The target is a transposase from Bacillales, possibly a single domain of it: MPEQELEFRGINRKHLGMYFEELGGKQMTDDFPYVYKSNEWCGAIVREEELSITSTFKVNSVHIRFNASDDMTLKELIKNYRVKTRRIGG

The starting nanobody, numbered sequentially along the chain: QLQLVESGGGLVQAGGSMRLSCAASGTISDYVVGWHRQAPGKQRELVARINSYGTDYDDSVKGRFTISRDNTKNTVYLQMNSLKVEDTAVYYCAADDNYSAVAVGEWEYWGQGTQVTVSS

Modelled complex:
Amino acid sequence: MPEQELEFRGINRKHLGMYFEELGGKQMTDDFPYVYKSNEWCGAIVREEELSITSTFKVNSVHIRFNASDDMTLKELIKNYRVKTRRIGG
Amino acid sequence: QLQLVESGGGLVQAGGSMRLSCAASGTISDYVVGWHRQAPGKQRELVARINSYGTDYDDSVKGRFTISRDNTKNTVYLQMNSLKVEDTAVYYCAADDNYSAVAVGEWEYWGQGTQVTVSS
Repeated sequence: MPEQELEFRGINRKHLGMYFEELGGKQMTDDFPYVYKSNEWCGAIVREEELSITSTFKVNSVHIRFNASDDMTLKELIKNYRVKTRRIGG
Repeated sequence: QLQLVESGGGLVQAGGSMRLSCAASGTISDYVVGWHRQAPGKQRELVARINSYGTDYDDSVKGRFTISRDNTKNTVYLQMNSLKVEDTAVYYCAADDNYSAVAVGEWEYWGQGTQVTVSS
């Protein structure tokens, strides 16, 4: 089963979960890992932690595991998810 | 395409306050915006960032600096209080459409910088 893990910074797990729901996923768990499932894919918010960018600058970091029925579905899921995490103006 | 222009820098005595402005040529609400600074002989460093989900600060400025955004004016501010001599630097405004941008190389749009000099 194709799988990929990605890291998202500066966005909390609650908003990252909402993006899975906007893509049609249903929340299956109420704690880490927060699992969102659809017929062809699964997204899991595995952990949320503080990431040190420098010794004096820290940001929120969320690790998400993506699974899908095949490679094409996985690529499409990640593409659509990244649109949610980017706000491209004009 | 997005243009950023910093203003508000100048000379200030230690303990004083100053507000920097970053005026954008277009809609800023969809961007993460960061204030960076570069002291003489030092590398450019991120000191504050703001996106739709919150703000993050360098430890050296927490409690003294506040980043804020006015979407109606497409302007981001850096309010700097209790200024110290070590805050002396050129301050740069930067923006990126990827809300995860943090590292200096991840920012697509940059202003020209405004000098802040804190005298003792």

Every structure and outcome here is a computed prediction about the interface, and none has been checked by experiment.

The first variant changes tyrosine 53 to phenylalanine in the binder's CDR2. The starting design has no reliably predicted pose, so Tyr53 has no contacts to assign. The variant ranks about the same and is not kept. Removing the hydroxyl while keeping the ring leaves the placement uncertain.

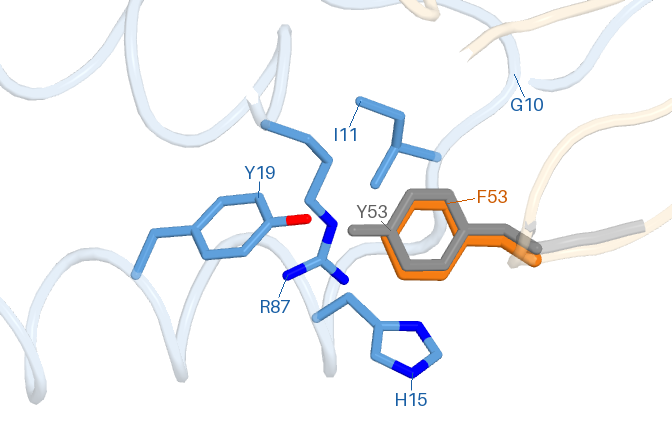
Tyrosine 53 to phenylalanine, with the old side chain in gray, the new one in orange, and target residues including Ile11, His15 and Tyr19 in blue. Throughout, dashed lines are the polar contacts of just the one model drawn; the text counts only contacts that most of the models share.

Next comes aspartate 56 to arginine, a charge reversal at another CDR2 position with no established partners. It underperforms the starting design in silico. The pose is still unsettled, so contacts cannot explain the drop.

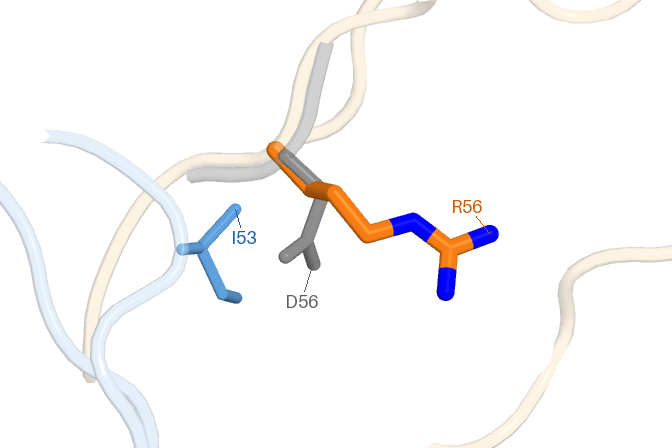
Aspartate 56 to arginine near target Ile53, with the old binder laid onto the new pose.

Arginine 49 to asparagine and tyrosine 53 to tryptophan are tried together, again in CDR2 with no dependable contacts to start from. The pair ranks worse. It removes a positive charge and enlarges a ring, but without a trustworthy pose, neither change can be tied to the result.

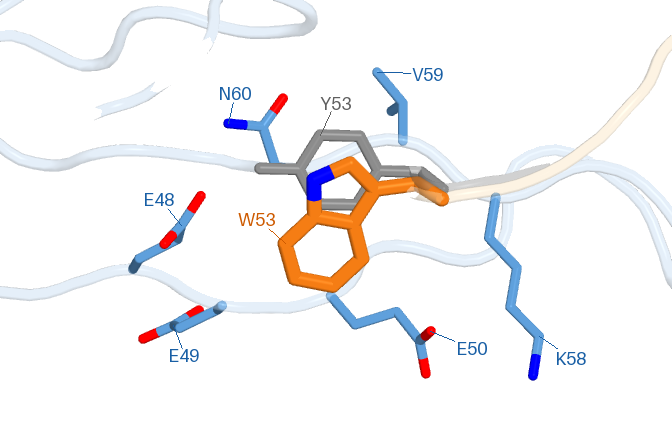
Tyrosine 53 to tryptophan, with the old binder laid onto the new pose and target residues including Glu48, Glu50 and Lys58.

In CDR3, tyrosine 99 to glutamine replaces an aromatic residue whose partners are likewise unknown. This variant outperforms the start in silico and becomes the parent sequence, on which further substitutions are made. There is now a credible pose, with Gln99 resting against target Ile11 and Thr85. A slimmer, flexible side chain probably fits between them more easily than a rigid ring.

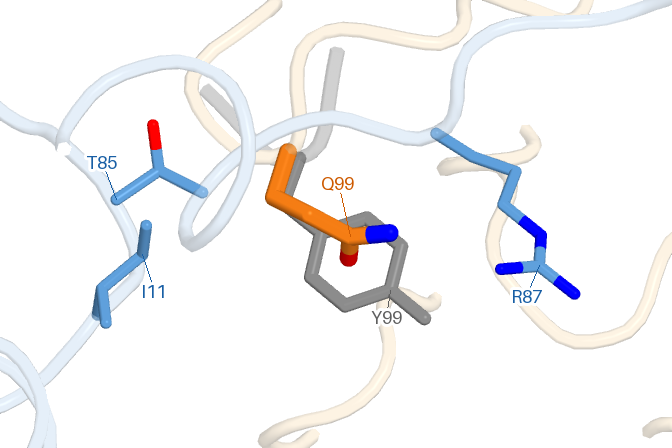
Tyrosine 99 to glutamine among target Ile11, Thr85 and Arg87.

The next variant combines aspartate 30 to glutamate in CDR1 with aspartate 58 to glutamate in CDR2. In the parent sequence, Asp30 lies against target Arg87, while Asp58 hydrogen-bonds to target Thr56 and touches both it and Phe57. The modelled interaction gets much weaker, and the pose becomes unreliable. Both charges are preserved, which suggests that the extra length is a problem at one or both sites.

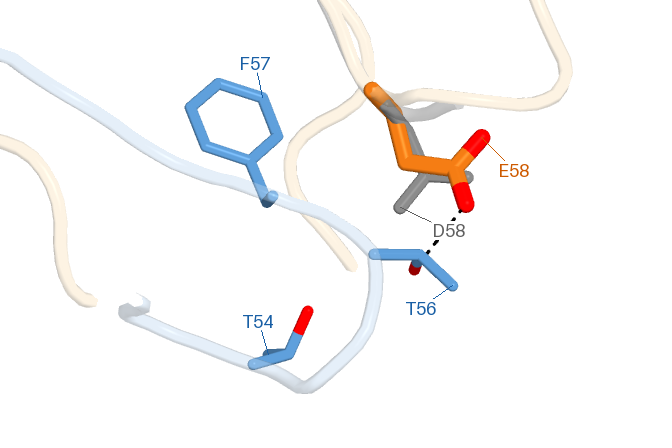
Aspartate 58 to glutamate beside target Thr54, Thr56 and Phe57.

Aspartate 56 to proline is paired with glutamate 106 to histidine in CDR3. Asp56 sits against target Phe57 and Val59, whereas Glu106 only grazes target Arg9. The result ranks far worse, with no settled placement. Proline restricts the backbone and removes an amide hydrogen, so it may distort CDR2, although the histidine could also contribute.

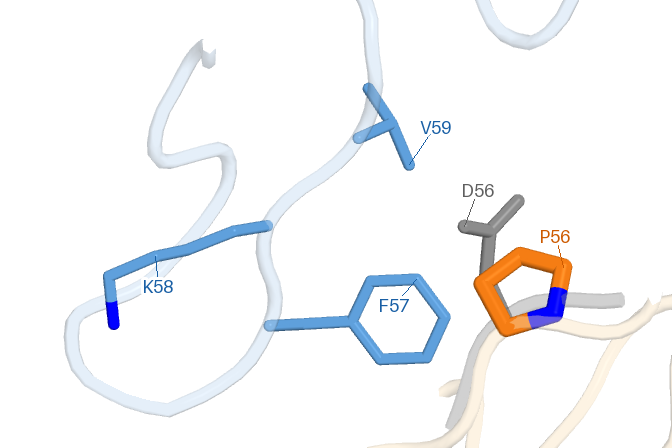
Aspartate 56 to proline, laid onto the earlier design's pose beside target Phe57, Lys58 and Val59.

Aspartate 58 to histidine is tried alone, replacing the residue that hydrogen-bonds to target Thr56 and leans on target Phe57. It underperforms by a wide margin in silico, and the binder can no longer be placed with confidence. Taken with the glutamate variant, this suggests that the site depends on the short reach and shape of aspartate, which an imidazole ring does not reproduce.

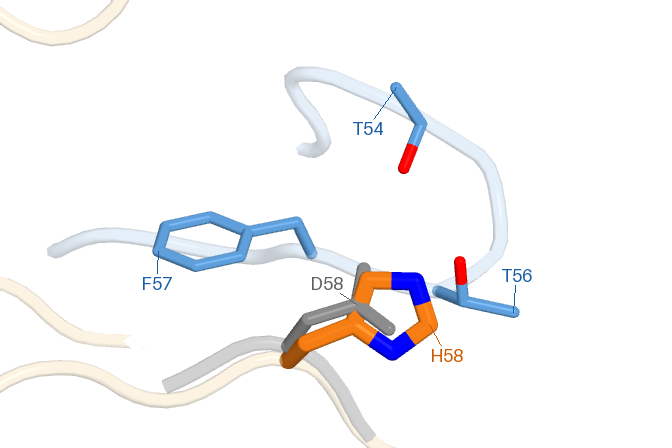
Aspartate 58 to histidine with target Thr54, Thr56 and Phe57.

Aspartate 30 to glutamate now appears on its own, at the CDR1 position touching target Arg87. The ranking is essentially unchanged, and the parent sequence stays. Glu30 keeps the contact and adds a salt bridge to that arginine, while binder Ser100 loses touch with target Phe8. A new salt bridge evidently need not improve a design. Since this substitution is tolerated, the glutamate at binder position 58 probably caused the earlier pair's decline.

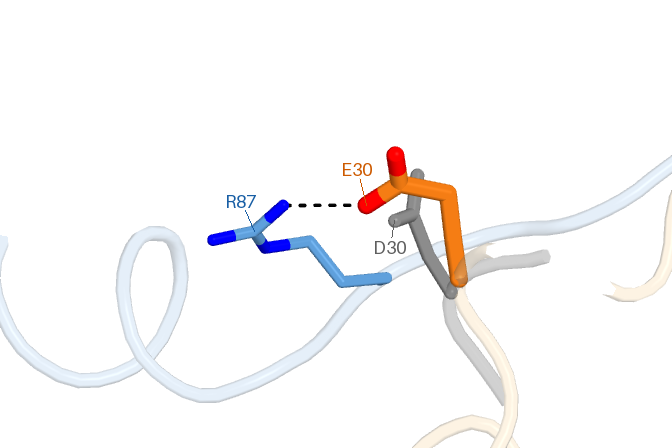
Aspartate 30 to glutamate next to target Arg87.

Aspartate 56 to isoleucine comes with serine 100 to glycine in CDR3. Asp56 contacts target Phe57 and Val59, and Ser100 lies along target Phe8 and Arg9, hydrogen-bonding to the latter's backbone. The modelled interaction weakens sharply, leaving no dependable pose. Glycine removes a side chain and loosens the loop, while isoleucine adds branching close to the backbone. Either could be responsible.

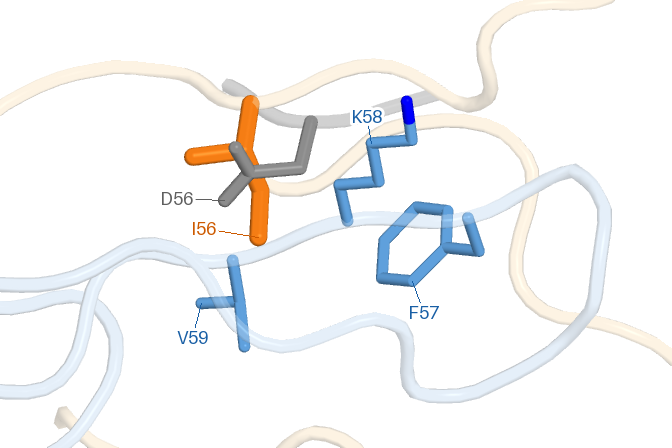
Aspartate 56 to isoleucine facing target Phe57, Lys58 and Val59.

The same positions then take aspartate 56 to asparagine and serine 100 to glutamine, starting from the same contacts with target Phe57 and Val59, and Phe8 and Arg9, respectively. This variant ranks better, and both substitutions join Gln99 in the parent sequence.

Asn56 keeps both neighbours without carrying a charge. Gln100 preserves the serine's contacts, including the backbone hydrogen bond, and also reaches target Ile11. Elsewhere, binder Arg49 parts from target Phe57, binder Gln99 from target Ile11, and binder Val102 from target Arg9. The gain may come from a neutral residue beside a hydrophobic patch, from glutamine's longer reach, or from both.

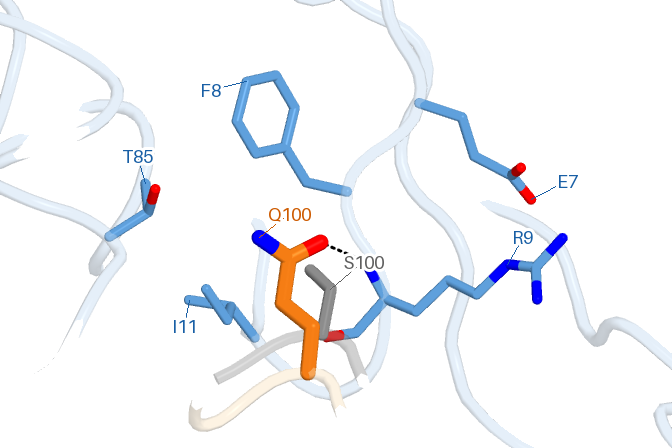
Serine 100 to glutamine with target residues including Phe8, Arg9 and Ile11.

Aspartate 97 to threonine alters a CDR3 residue that forms a salt bridge with target Arg86 and lies against target Arg87, sharing a main-chain hydrogen bond with it. In silico, the variant underperforms the parent sequence. Thr97 only brushes the two arginines, and binder Tyr31 loses its hydrogen bond and packing with target Arg87, though binder Arg49 regains target Phe57. Losing the negative charge beside this basic patch is the likely cost.

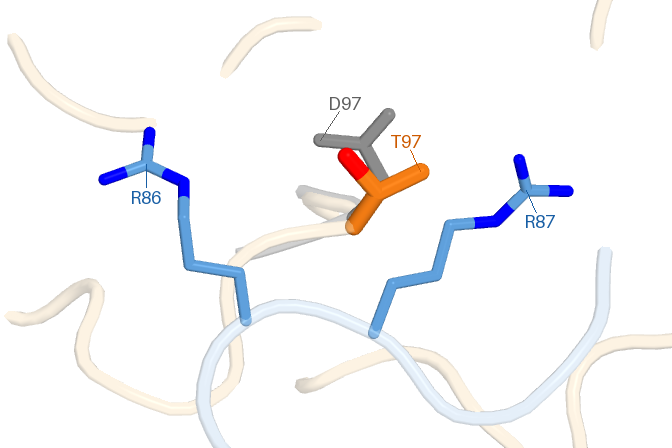
Aspartate 97 to threonine beside target Arg86 and Arg87.

Tyrosine 53 to histidine is combined with glutamine 100 to aspartate. Tyr53 now rests on target Ile11, His15 and Tyr19 and hydrogen-bonds to the last of these. Gln100 spans target Phe8, Arg9 and Ile11. The variant ranks much worse, and its pose is uncertain. A short, charged aspartate may be a poor replacement for glutamine along that partly hydrophobic stretch, but its effect cannot be separated from the histidine's.

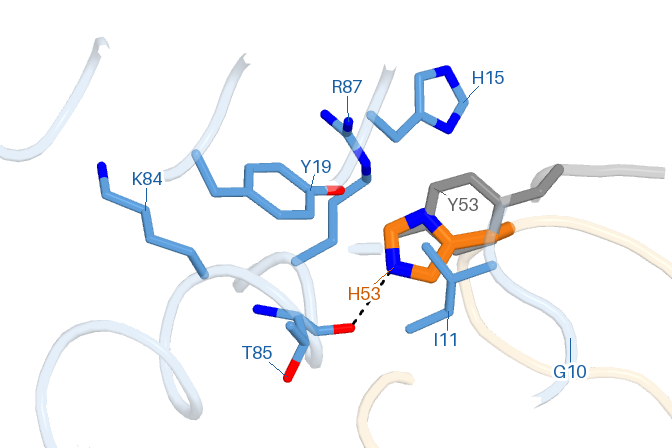
Tyrosine 53 to histidine with target residues including Ile11, His15 and Tyr19.

Tyrosine 53 to serine removes the ring that contacts target Ile11, His15 and Tyr19. The modelled interaction gets much stronger, and Ser53 is carried into the parent sequence.

The serine hydrogen-bonds to the backbone of target Asn12 and nestles against that residue and His15. Binder Arg49 now meets target Gly10 and hydrogen-bonds to its backbone, and binder Gln99 recovers target Ile11, while binder Tyr31 loses its hydrogen bond to target Arg87. The small side chain plausibly lets CDR2 settle closer to the target loop at residues 10 to 12. That would fit the lack of improvement in variants with phenylalanine, tryptophan or histidine here, all of which retain a ring.

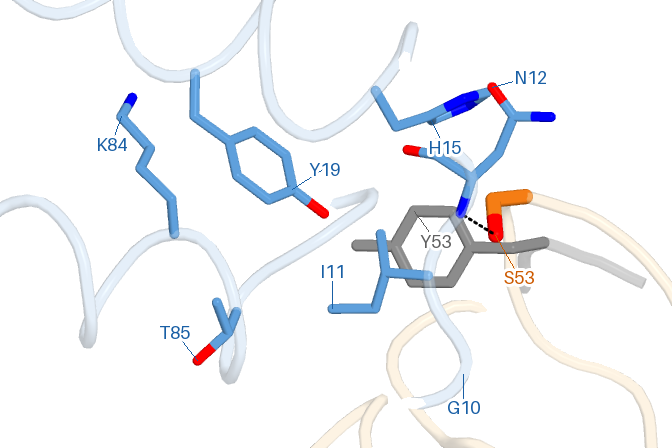
Tyrosine 53 to serine with target residues including Gly10, Asn12 and His15.

Asparagine 56 to isoleucine puts a hydrophobic side chain where the amide touches target Phe57 and Val59. It ranks far below the parent sequence. Ile56 keeps the phenylalanine contact but loses the valine. Hydrophobic neighbours alone seem a poor guide here, and the branched shape may not fit. The arginine, proline and earlier isoleucine variants are also consistent with a preference for a compact polar residue.

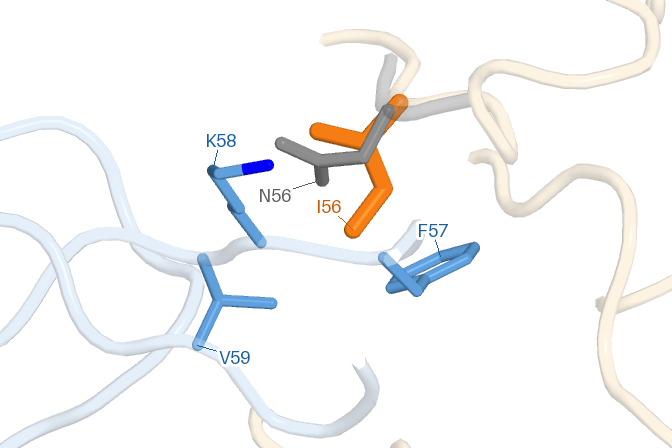
Asparagine 56 to isoleucine beside target Phe57, Lys58 and Val59.

Aspartate 97 to glutamate and glutamine 99 to tyrosine are made together in CDR3. Asp97 forms the salt bridge with target Arg86. Gln99 touches target Ile11, Thr85 and Ile88, with a main-chain hydrogen bond to the threonine. This combination underperforms heavily in silico.

Glu97 keeps the salt bridge and adds a backbone hydrogen bond with target Arg86. Tyr99 touches target Thr85 and Arg86, but lacks the isoleucine contacts and the main-chain bond. Binder Arg49 also loses target Gly10, and binder Ser53 trades packing against target His15 for a hydrogen bond to it. The restored ring may be shifting the binder, though this variant alone cannot establish that.

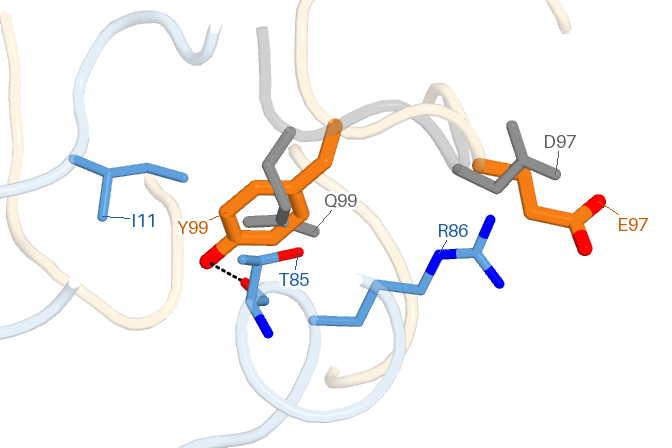
Glutamine 99 to tyrosine and aspartate 97 to glutamate near target Ile11, Thr85 and Arg86, with the old binder laid onto the new pose.

Aspartate 97 to glutamate is then made by itself, lengthening the side chain paired with target Arg86. The modelled interaction holds about level, so the substitution is not adopted. Glu97 retains the salt bridge and makes a main-chain hydrogen bond with target Arg87. Charge appears to matter more than length here, which points to Tyr99 as the main liability in the preceding pair.

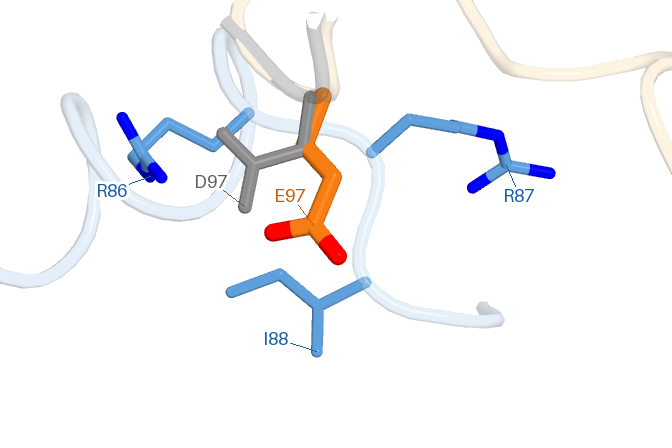
Aspartate 97 to glutamate with target Arg86, Arg87 and Ile88.

The best design overall carries tyrosine 53 to serine, aspartate 56 to asparagine, tyrosine 99 to glutamine and serine 100 to glutamine. It ranks far better than the start and has a confidently predicted interface.

Its sequence is: QLQLVESGGGLVQAGGSMRLSCAASGTISDYVVGWHRQAPGKQRELVARINSSGTNYDDSVKGRFTISRDNTKNTVYLQMNSLKVEDTAVYYCAADDNQQAVAVGEWEYWGQGTQVTVSS

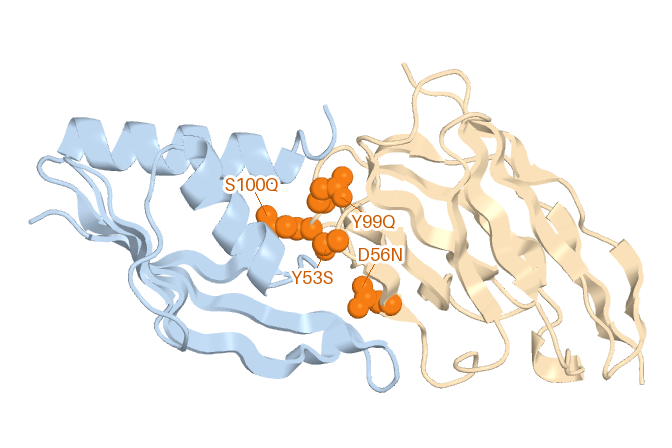
The whole final complex, with the target in pale blue, the binder in pale orange and the side chains that differ from the start as orange spheres.

Against this target, the predictions favor a binder that closely follows the stretch from Phe8 to Asn12 and hydrogen-bonds to its backbone, as binder Arg49, Asn51, Ser53 and Gln100 do. They favor a small polar residue at binder position 53 and a flexible glutamine at 99, where it bridges target Ile11, Thr85 and Ile88. Glutamine also suits position 100, although its benefit is seen only together with Asn56. Position 97 does best with an acid of either length facing target Arg86.

Around target Thr56 to Val59, the predictions favor compact polar side chains, namely binder Asn56 and Asp58. Binder Leu46 and Val102 add hydrophobic contact with target Phe57, and binder Asp59 forms a salt bridge with target Lys58, though no variant tests these positions. The binder changes to avoid are aromatic rings at 53 and 99, isoleucine or arginine at 56, larger residues at 58 and loss of the charge at 97. Proline at 56 and glycine or aspartate at 100 are also suspect, but appear only in paired substitutions.